Designing a minibinder against a peptidase inhibitor family I36 protein

The target is a peptidase inhibitor family I36 protein from Actinomycetes.

Target sequence: MEMIFMKHAIRKTLTSAAAVALLPLALPPGTANAAERSGDTARATRAAVDGLVAANPGAHITGVNTVQLANGVIATFAPNGGPCPWENLCIYDQPGTQGIQWNFYRCGFVNIGLSGWSDRIRSFINNQTSGTVAEFSNWNGRSWDVVGQSTAFEIQDPADPGIQTTDGLNPCLH

Starting binder: MKMTKKRKRELIKRMFLSFIEKEGDDDYTIEDKGDYEEISFKGYVLELYEDKVEAYEKGKLLWEYKLKD

The two are predicted to dock like this:
Amino acid sequence: MEMIFMKHAIRKTLTSAAAVALLPLALPPGTANAAERSGDTARATRAAVDGLVAANPGAHITGVNTVQLANGVIATFAPNGGPCPWENLCIYDQPGTQGIQWNFYRCGFVNIGLSGWSDRIRSFINNQTSGTVAEFSNWNGRSWDVVGQSTAFEIQDPADPGIQTTDGLNPCLH
Amino acid sequence: MKMTKKRKRELIKRMFLSFIEKEGDDDYTIEDKGDYEEISFKGYVLELYEDKVEAYEKGKLLWEYKLKD
Repeated sequence: MEMIFMKHAIRKTLTSAAAVALLPLALPPGTANAAERSGDTARATRAAVDGLVAANPGAHITGVNTVQLANGVIATFAPNGGPCPWENLCIYDQPGTQGIQWNFYRCGFVNIGLSGWSDRIRSFINNQTSGTVAEFSNWNGRSWDVVGQSTAFEIQDPADPGIQTTDGLNPCLH
Repeated sequence: MKMTKKRKRELIKRMFLSFIEKEGDDDYTIEDKGDYEEISFKGYVLELYEDKVEAYEKGKLLWEYKLKD
């Protein structure tokens, strides 16, 4: 059982914290660390979604970790990573499909460079319908240069060096 | 470090099991067919070979991914 829907059926080690006087155990150390880590994750998530909205005119937040772009793309932020959902393009900031993750659903251009993701892609999964072409582009100061394409299904780990420089992407060209 | 064929195959398997778990239905099967492992769930079939993975929906190939180091 796992702690993220990983939950469980168990425990433990489950710390059956022994009950003690109310005053000394108002906040056990583990509880304080969990609350602090949860707050850091919430702040990171808010910063990420705000950054993507700022980078993409007409975008708006539709959930705690979700942005809808004006062109119809739905972007989902995963501060702790996770599986790449079906029909999504998923980018990761570490090799091995590890680290901070954005998932993109539907087709349309997304500016990620101005959201803080310039030069940050290190691996990705194109988990869209077979044959769907994702396009990755770098802003050269005047125009978008295509730096790579991926035809689904594909895992790139590490991502091709050109794709690691991506500032904008389109999950599917059609 | 670059992912091996084995790690890529396990990643794809874990992605499919995560999809099954998110659907909230425990009615799936895992079967060792010798040359490949098969996982079936609600008309989806994932076939995990030594050098490739194939995914099907209702008997139609969705995709094939060749495993490379």

Nothing here was measured: every structure and every effect on binding is a model's prediction.

Round 1 makes K2N/M3Y in the binder. K2 rests against the target's P158, while M3 lies on its G96, T97 and D157 and hydrogen-bonds to D157 through the main chain. The result is a large predicted loss, with no reliable placement of the binder. Tyrosine may fit poorly against these target loops, though either substitution could be responsible.

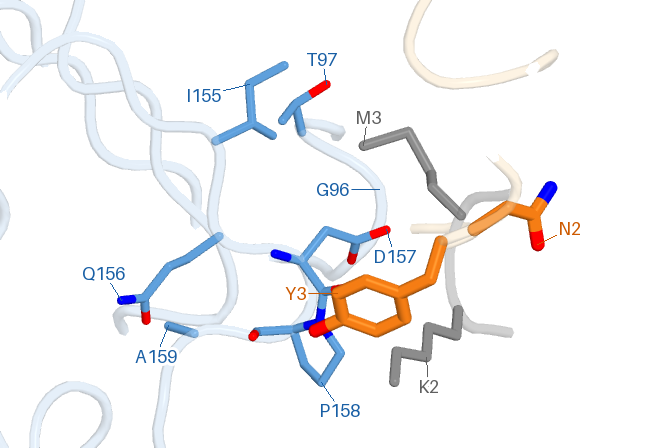
K2N/M3Y overlaid on the earlier pose near target G96, T97, D157 and P158, with old side chains gray, new ones orange and target residues blue. The close-ups each come from a single predicted structure, whose polar contacts are dashed; the text goes by what most predictions agree on, which may be fewer bonds.

Round 2 tries K2R/W63S, changing the lysine beside the target's P158 and a strand tryptophan that meets its F153. Predicted affinity is far lower, and no convincing complex forms. Since arginine keeps the positive charge, removal of the large ring is the likelier cause.

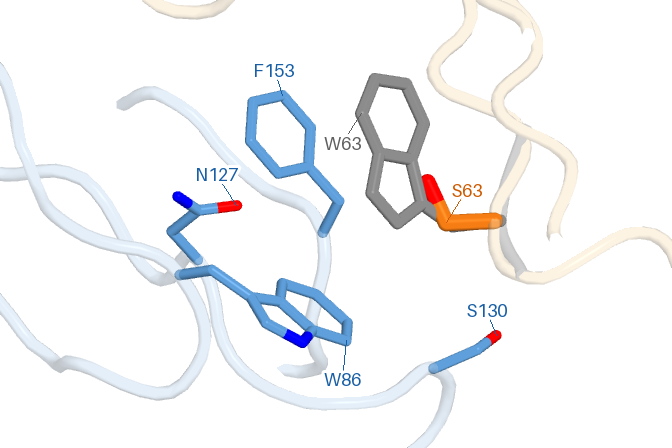
W63S overlaid on the earlier pose near target S130 and F153.

Round 3 pairs M3L/R14A. M3 lies along the target's G96, T97 and D157, whereas R14, in the binder's helix, has no consistent contact. This is a predicted gain, and the variant becomes the working design. L3 keeps G96, D157 and the main-chain hydrogen bond but leaves T97. The binder repositions, bringing its L11 against the target's P83 and I125. That added nonpolar contact may explain the gain, which belongs to the pair.

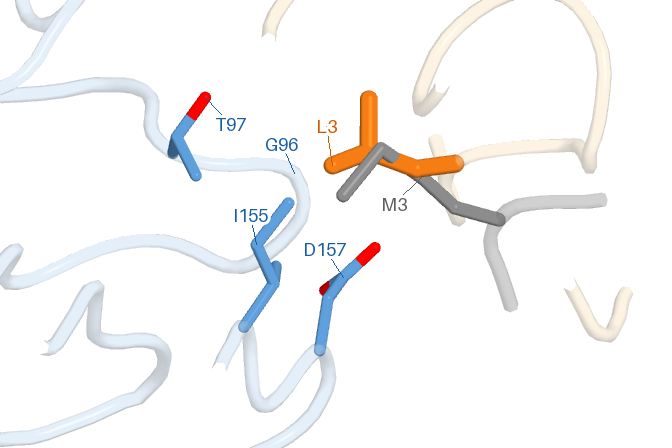
M3L with target G96, T97 and D157.

In round 4, L3N/Y65L alters the leucine on the target's G96 and D157 and a strand tyrosine that covers its F153, E154 and I155, hydrogen-bonding to the I155 backbone. The pair is predicted to be very damaging, leaving the binding mode uncertain. Leucine has neither tyrosine's ring nor its hydroxyl, and asparagine offers less nonpolar surface at position 3, so both may contribute.

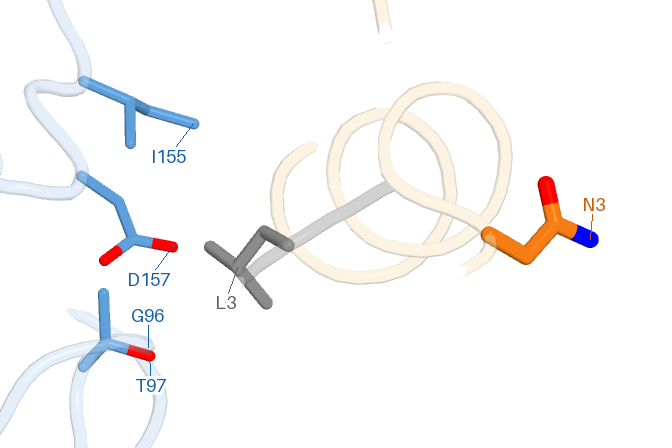
L3N overlaid on the earlier pose near target G96 and D157.

Round 5 brings M1G/L3K. Binder M1 only grazes the target's G96 and D157, where L3 sits firmly. Predicted affinity falls steeply, and the model cannot settle on an arrangement. A lysine near an aspartate might look attractive, but the hydrogen bond here uses the binder's main chain, and the side chain may serve better as a nonpolar cover.

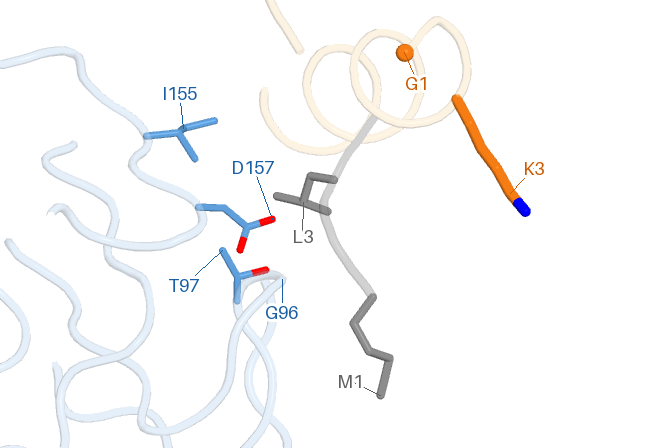
M1G/L3K overlaid on the earlier pose near target G96 and D157.

Round 6 tests L62M/Y65W. The binder's L62 backbone hydrogen-bonds to the target's S130, and Y65 spans target residues F153 to I155. A large predicted loss follows, without a trustworthy complex. Methionine can supply the same backbone bond, so suspicion falls on tryptophan, which is aromatic but bulkier than tyrosine and lacks its hydroxyl.

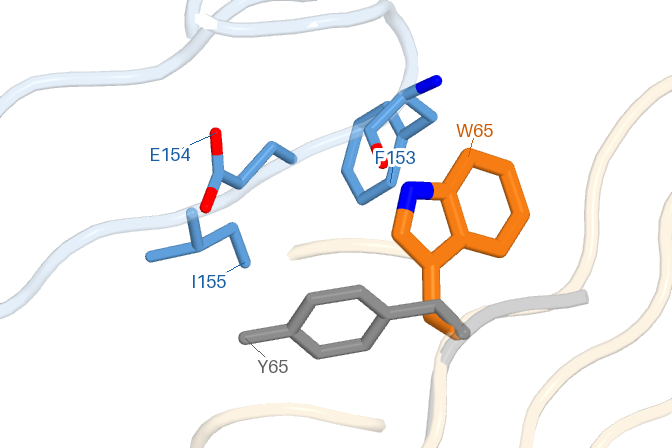
Y65W overlaid on the earlier pose near target F153, E154 and I155.

Round 7 combines A55F/L62D on neighboring binder strands. A55 makes no lasting contact, and L62 has its backbone bond to the target's S130. The pair is predicted to be advantageous and is carried forward. In a somewhat moved binder, F55 reaches the target's W86 and D62 retains the S130 bond. The new contact between aromatic rings is a plausible reason, although it is not tested alone.

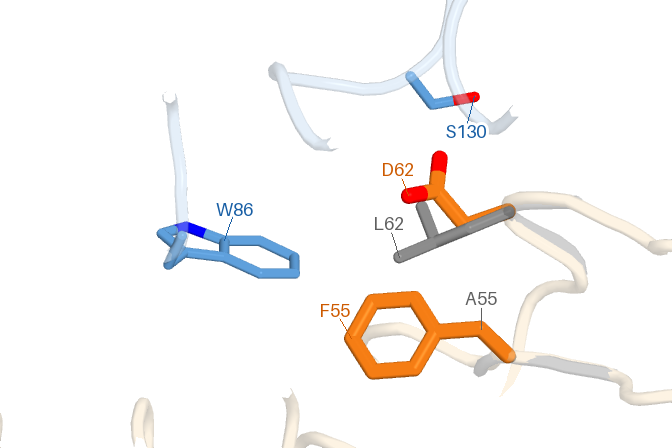
A55F/L62D with target W86 and S130, the old binder overlaid on the new pose.

Round 8 introduces E21K/W63F. The binder's helix residue E21 has no regular partner, while W63 now meets the target's S130 as well as F153. Predicted affinity is much lower. The binder shifts, and F63 touches the target's F153 and W86 but no longer S130. The smaller ring may fill this site less well, though the charge reversal at 21 could matter even without a contact.

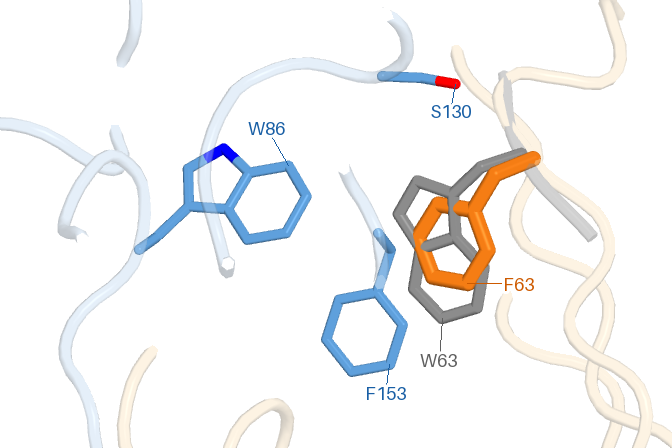
W63F with target W86, S130 and F153, the old binder overlaid on the new pose.

Round 9 makes L3Y/Y65T, at the binder's contacts with the target's G96 and D157 and with its F153 to I155 stretch. The predicted loss is large, and no dependable placement emerges. Threonine has a hydroxyl but is probably too short to reach as tyrosine does. Tyrosine at 3 again accompanies a loss, and again shares the blame.

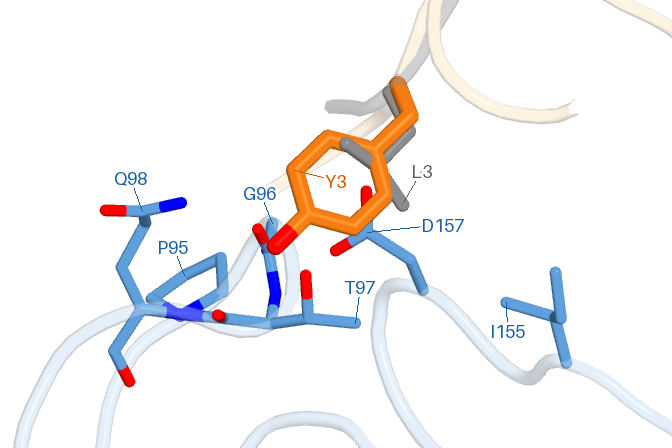
L3Y overlaid on the earlier pose near target G96, T97 and D157.

Round 10 changes the binder's helix with I12F/L17W. I12 nestles against the target's F153 and I155, and L17 has no stable contact. This is predicted to be highly damaging, with the complex left unresolved. Phenylalanine may crowd a space that suits isoleucine, but the bulky W17 is not cleared.

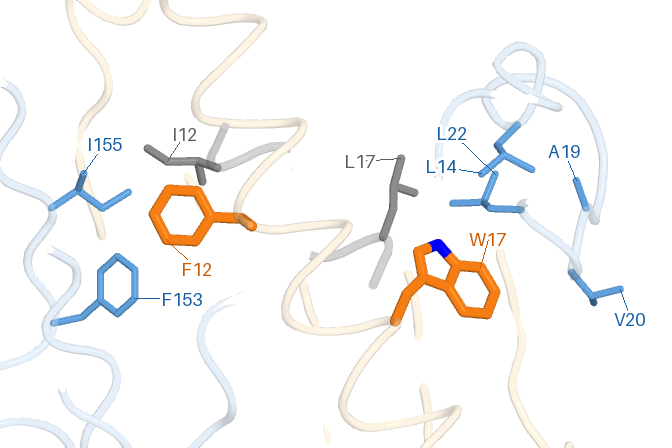
I12F/L17W with target residues including L14, V20, F153 and I155.

Round 11 tries Y28H/W63L. Y28, in a binder loop, has no persistent contact at this stage, and W63 lies on the target's S130 and F153. Predicted affinity is lower. L63 keeps only F153, and as the binder moves, its K2, F55 and Y65 lose the target's P158, W86 and E154, respectively. This suggests that tryptophan helps seat the whole binder, although H28 may play a part.

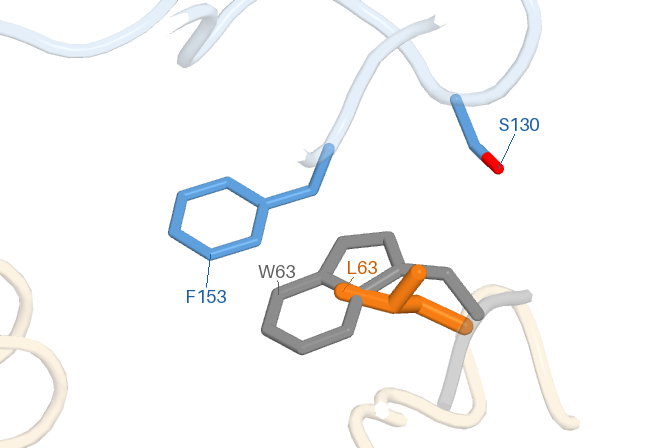
W63L with target S130 and F153.

Round 12 pairs M1F/Y65K. Binder M1 brushes the target's P95, G96 and D157, and Y65 covers its F153 to I155. The outcome is a heavy predicted loss with no credible binding mode. Lysine could in principle pair with the target's E154, but like the other replacements at 65, it probably cannot reproduce tyrosine's combination of shape and hydrogen bonding.

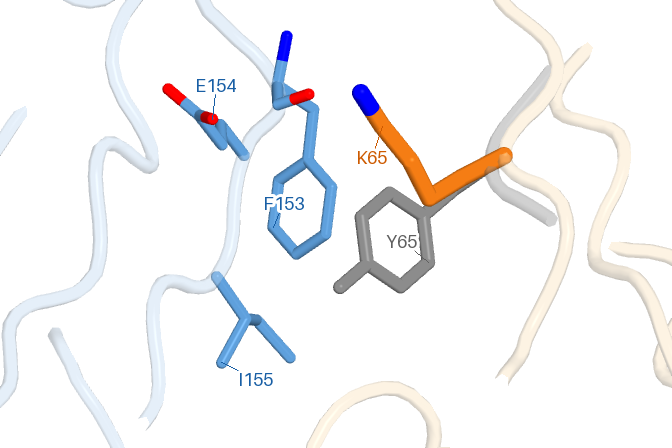
Y65K overlaid on the earlier pose near target F153, E154 and I155.

In round 13, L11T/W63E replaces the binder's leucine on the target's P83 and I125 and its tryptophan on S130 and F153. Predicted affinity drops sharply, and the binder finds no clear position. Both substitutions put smaller, more polar groups against a largely nonpolar surface, which likely costs packing and leaves them short of water.

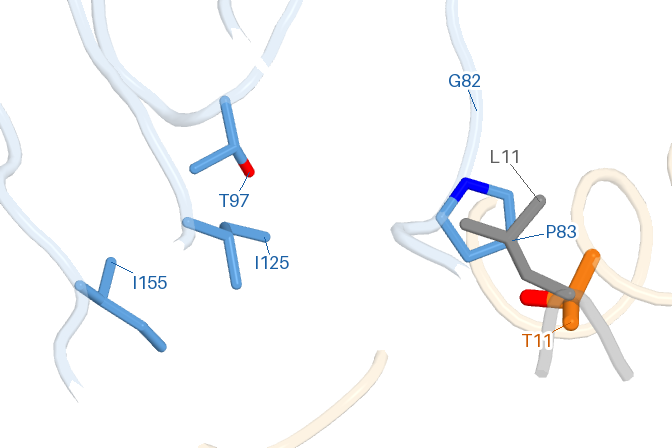
L11T with target P83, T97 and I125.

Round 14 makes K8Q/T29I. The binder's helix residue K8 touches the target's I155, and its strand residue T29 just skims the target's A9. There is a predicted gain, and both substitutions enter the working design. Q8 still touches I155, while I29 has no regular contact. The binder readjusts and its K68 forms a salt bridge with the target's E154. That may help, but the contacts at the substituted positions do not explain the gain.

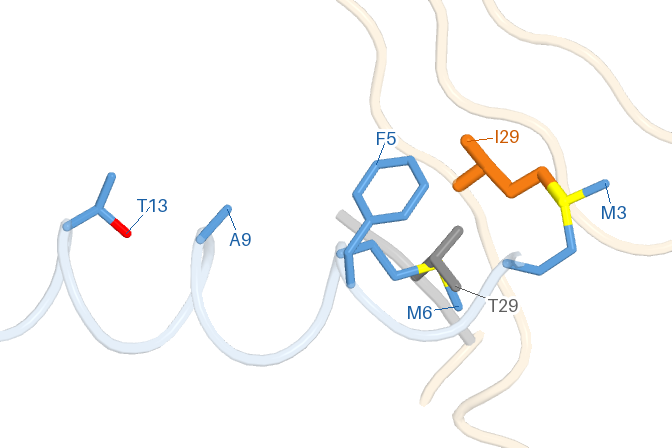
T29I with target M6, A9 and T13.

Round 15 tests M15A/D27E. From the binder's helix, M15 reaches the target's P83, C84, W86, I125 and F153, while loop residue D27 has no steady partner. The pair is predicted to be strongly damaging. In the shifted complex, A15 only grazes the target's P83, C84, W86 and N127, losing I125 and F153. Since D27E is conservative and makes no consistent contact, an emptied hydrophobic pocket is the likely explanation.

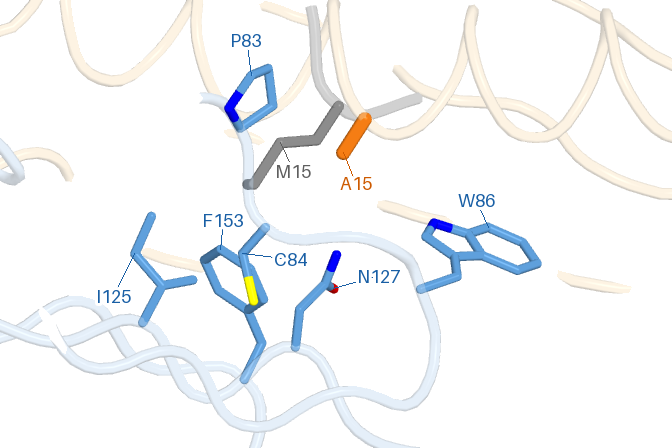
M15A with target P83, C84, W86, I125 and F153.

Round 16 introduces I12M/F16Q in the binder's helix, where I12 meets the target's F153 and I155 and F16 leans on its W86. Predicted affinity is far lower, and the model offers no firm complex. Glutamine gives up an aromatic contact, and methionine, like phenylalanine before it, may not match isoleucine's compact, branched shape. Their effects cannot be separated.

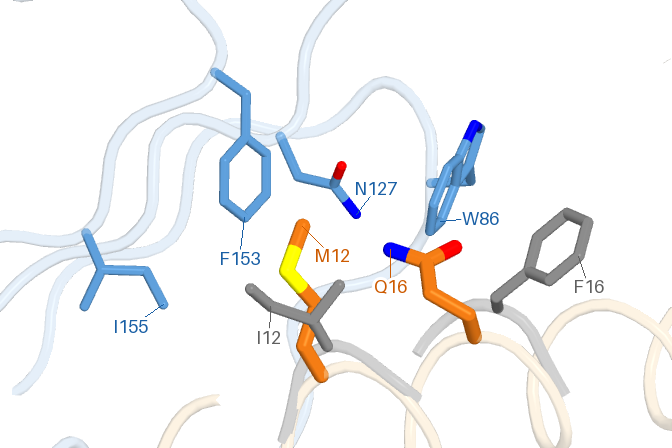
I12M/F16Q overlaid on the earlier pose near target W86, F153 and I155.

The best design overall comes from round 14 and carries M3L/K8Q/R14A/T29I/A55F/L62D. It shows a large predicted gain over the start, with a confidently modelled interface.

Final binder: MKLTKKRQRELIKAMFLSFIEKEGDDDYIIEDKGDYEEISFKGYVLELYEDKVEFYEKGKLDWEYKLKD

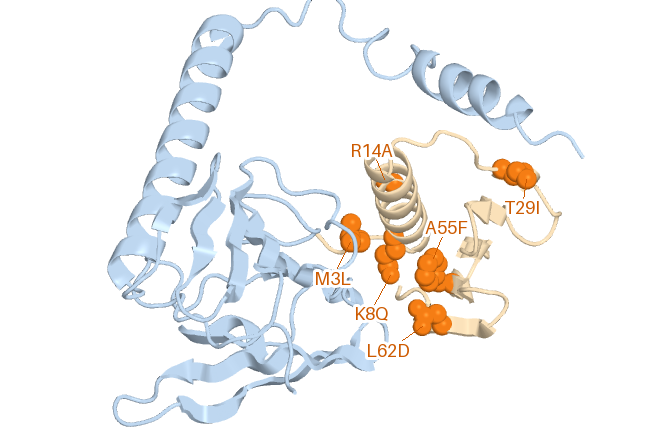
The whole final complex, with the target pale blue, the binder pale orange and side chains that differ from the start as orange spheres.

The predictions favor a binder that covers the target's hydrophobic surface around P83, W86, I125, F153 and I155. The binder's helix supplies leucine at 11, isoleucine at 12 and a long nonpolar methionine at 15, while its F16, F19 and F55 gather on the target's W86. On the binder's last strand, the predictions favor tryptophan at 63 against the target's S130 and F153, and tyrosine at 65 with its hydrogen bond to the target's I155 backbone.

At the edges, binder position 3 appears to suit leucine or methionine, and positions 3 and 62 hydrogen-bond through their backbones to the target's D157 and S130. The binder's K2, Q8, Y28 and K68 add contacts with the target's P158, I155, I10 and E154, respectively.

The predictions argue against shrinking or adding polarity to the central hydrophobic residues, putting polar or aromatic side chains at 3, and replacing I12, W63 or Y65 even with similar residues. Because every substitution came with a partner, these preferences remain inferences, best supported where several variants agree.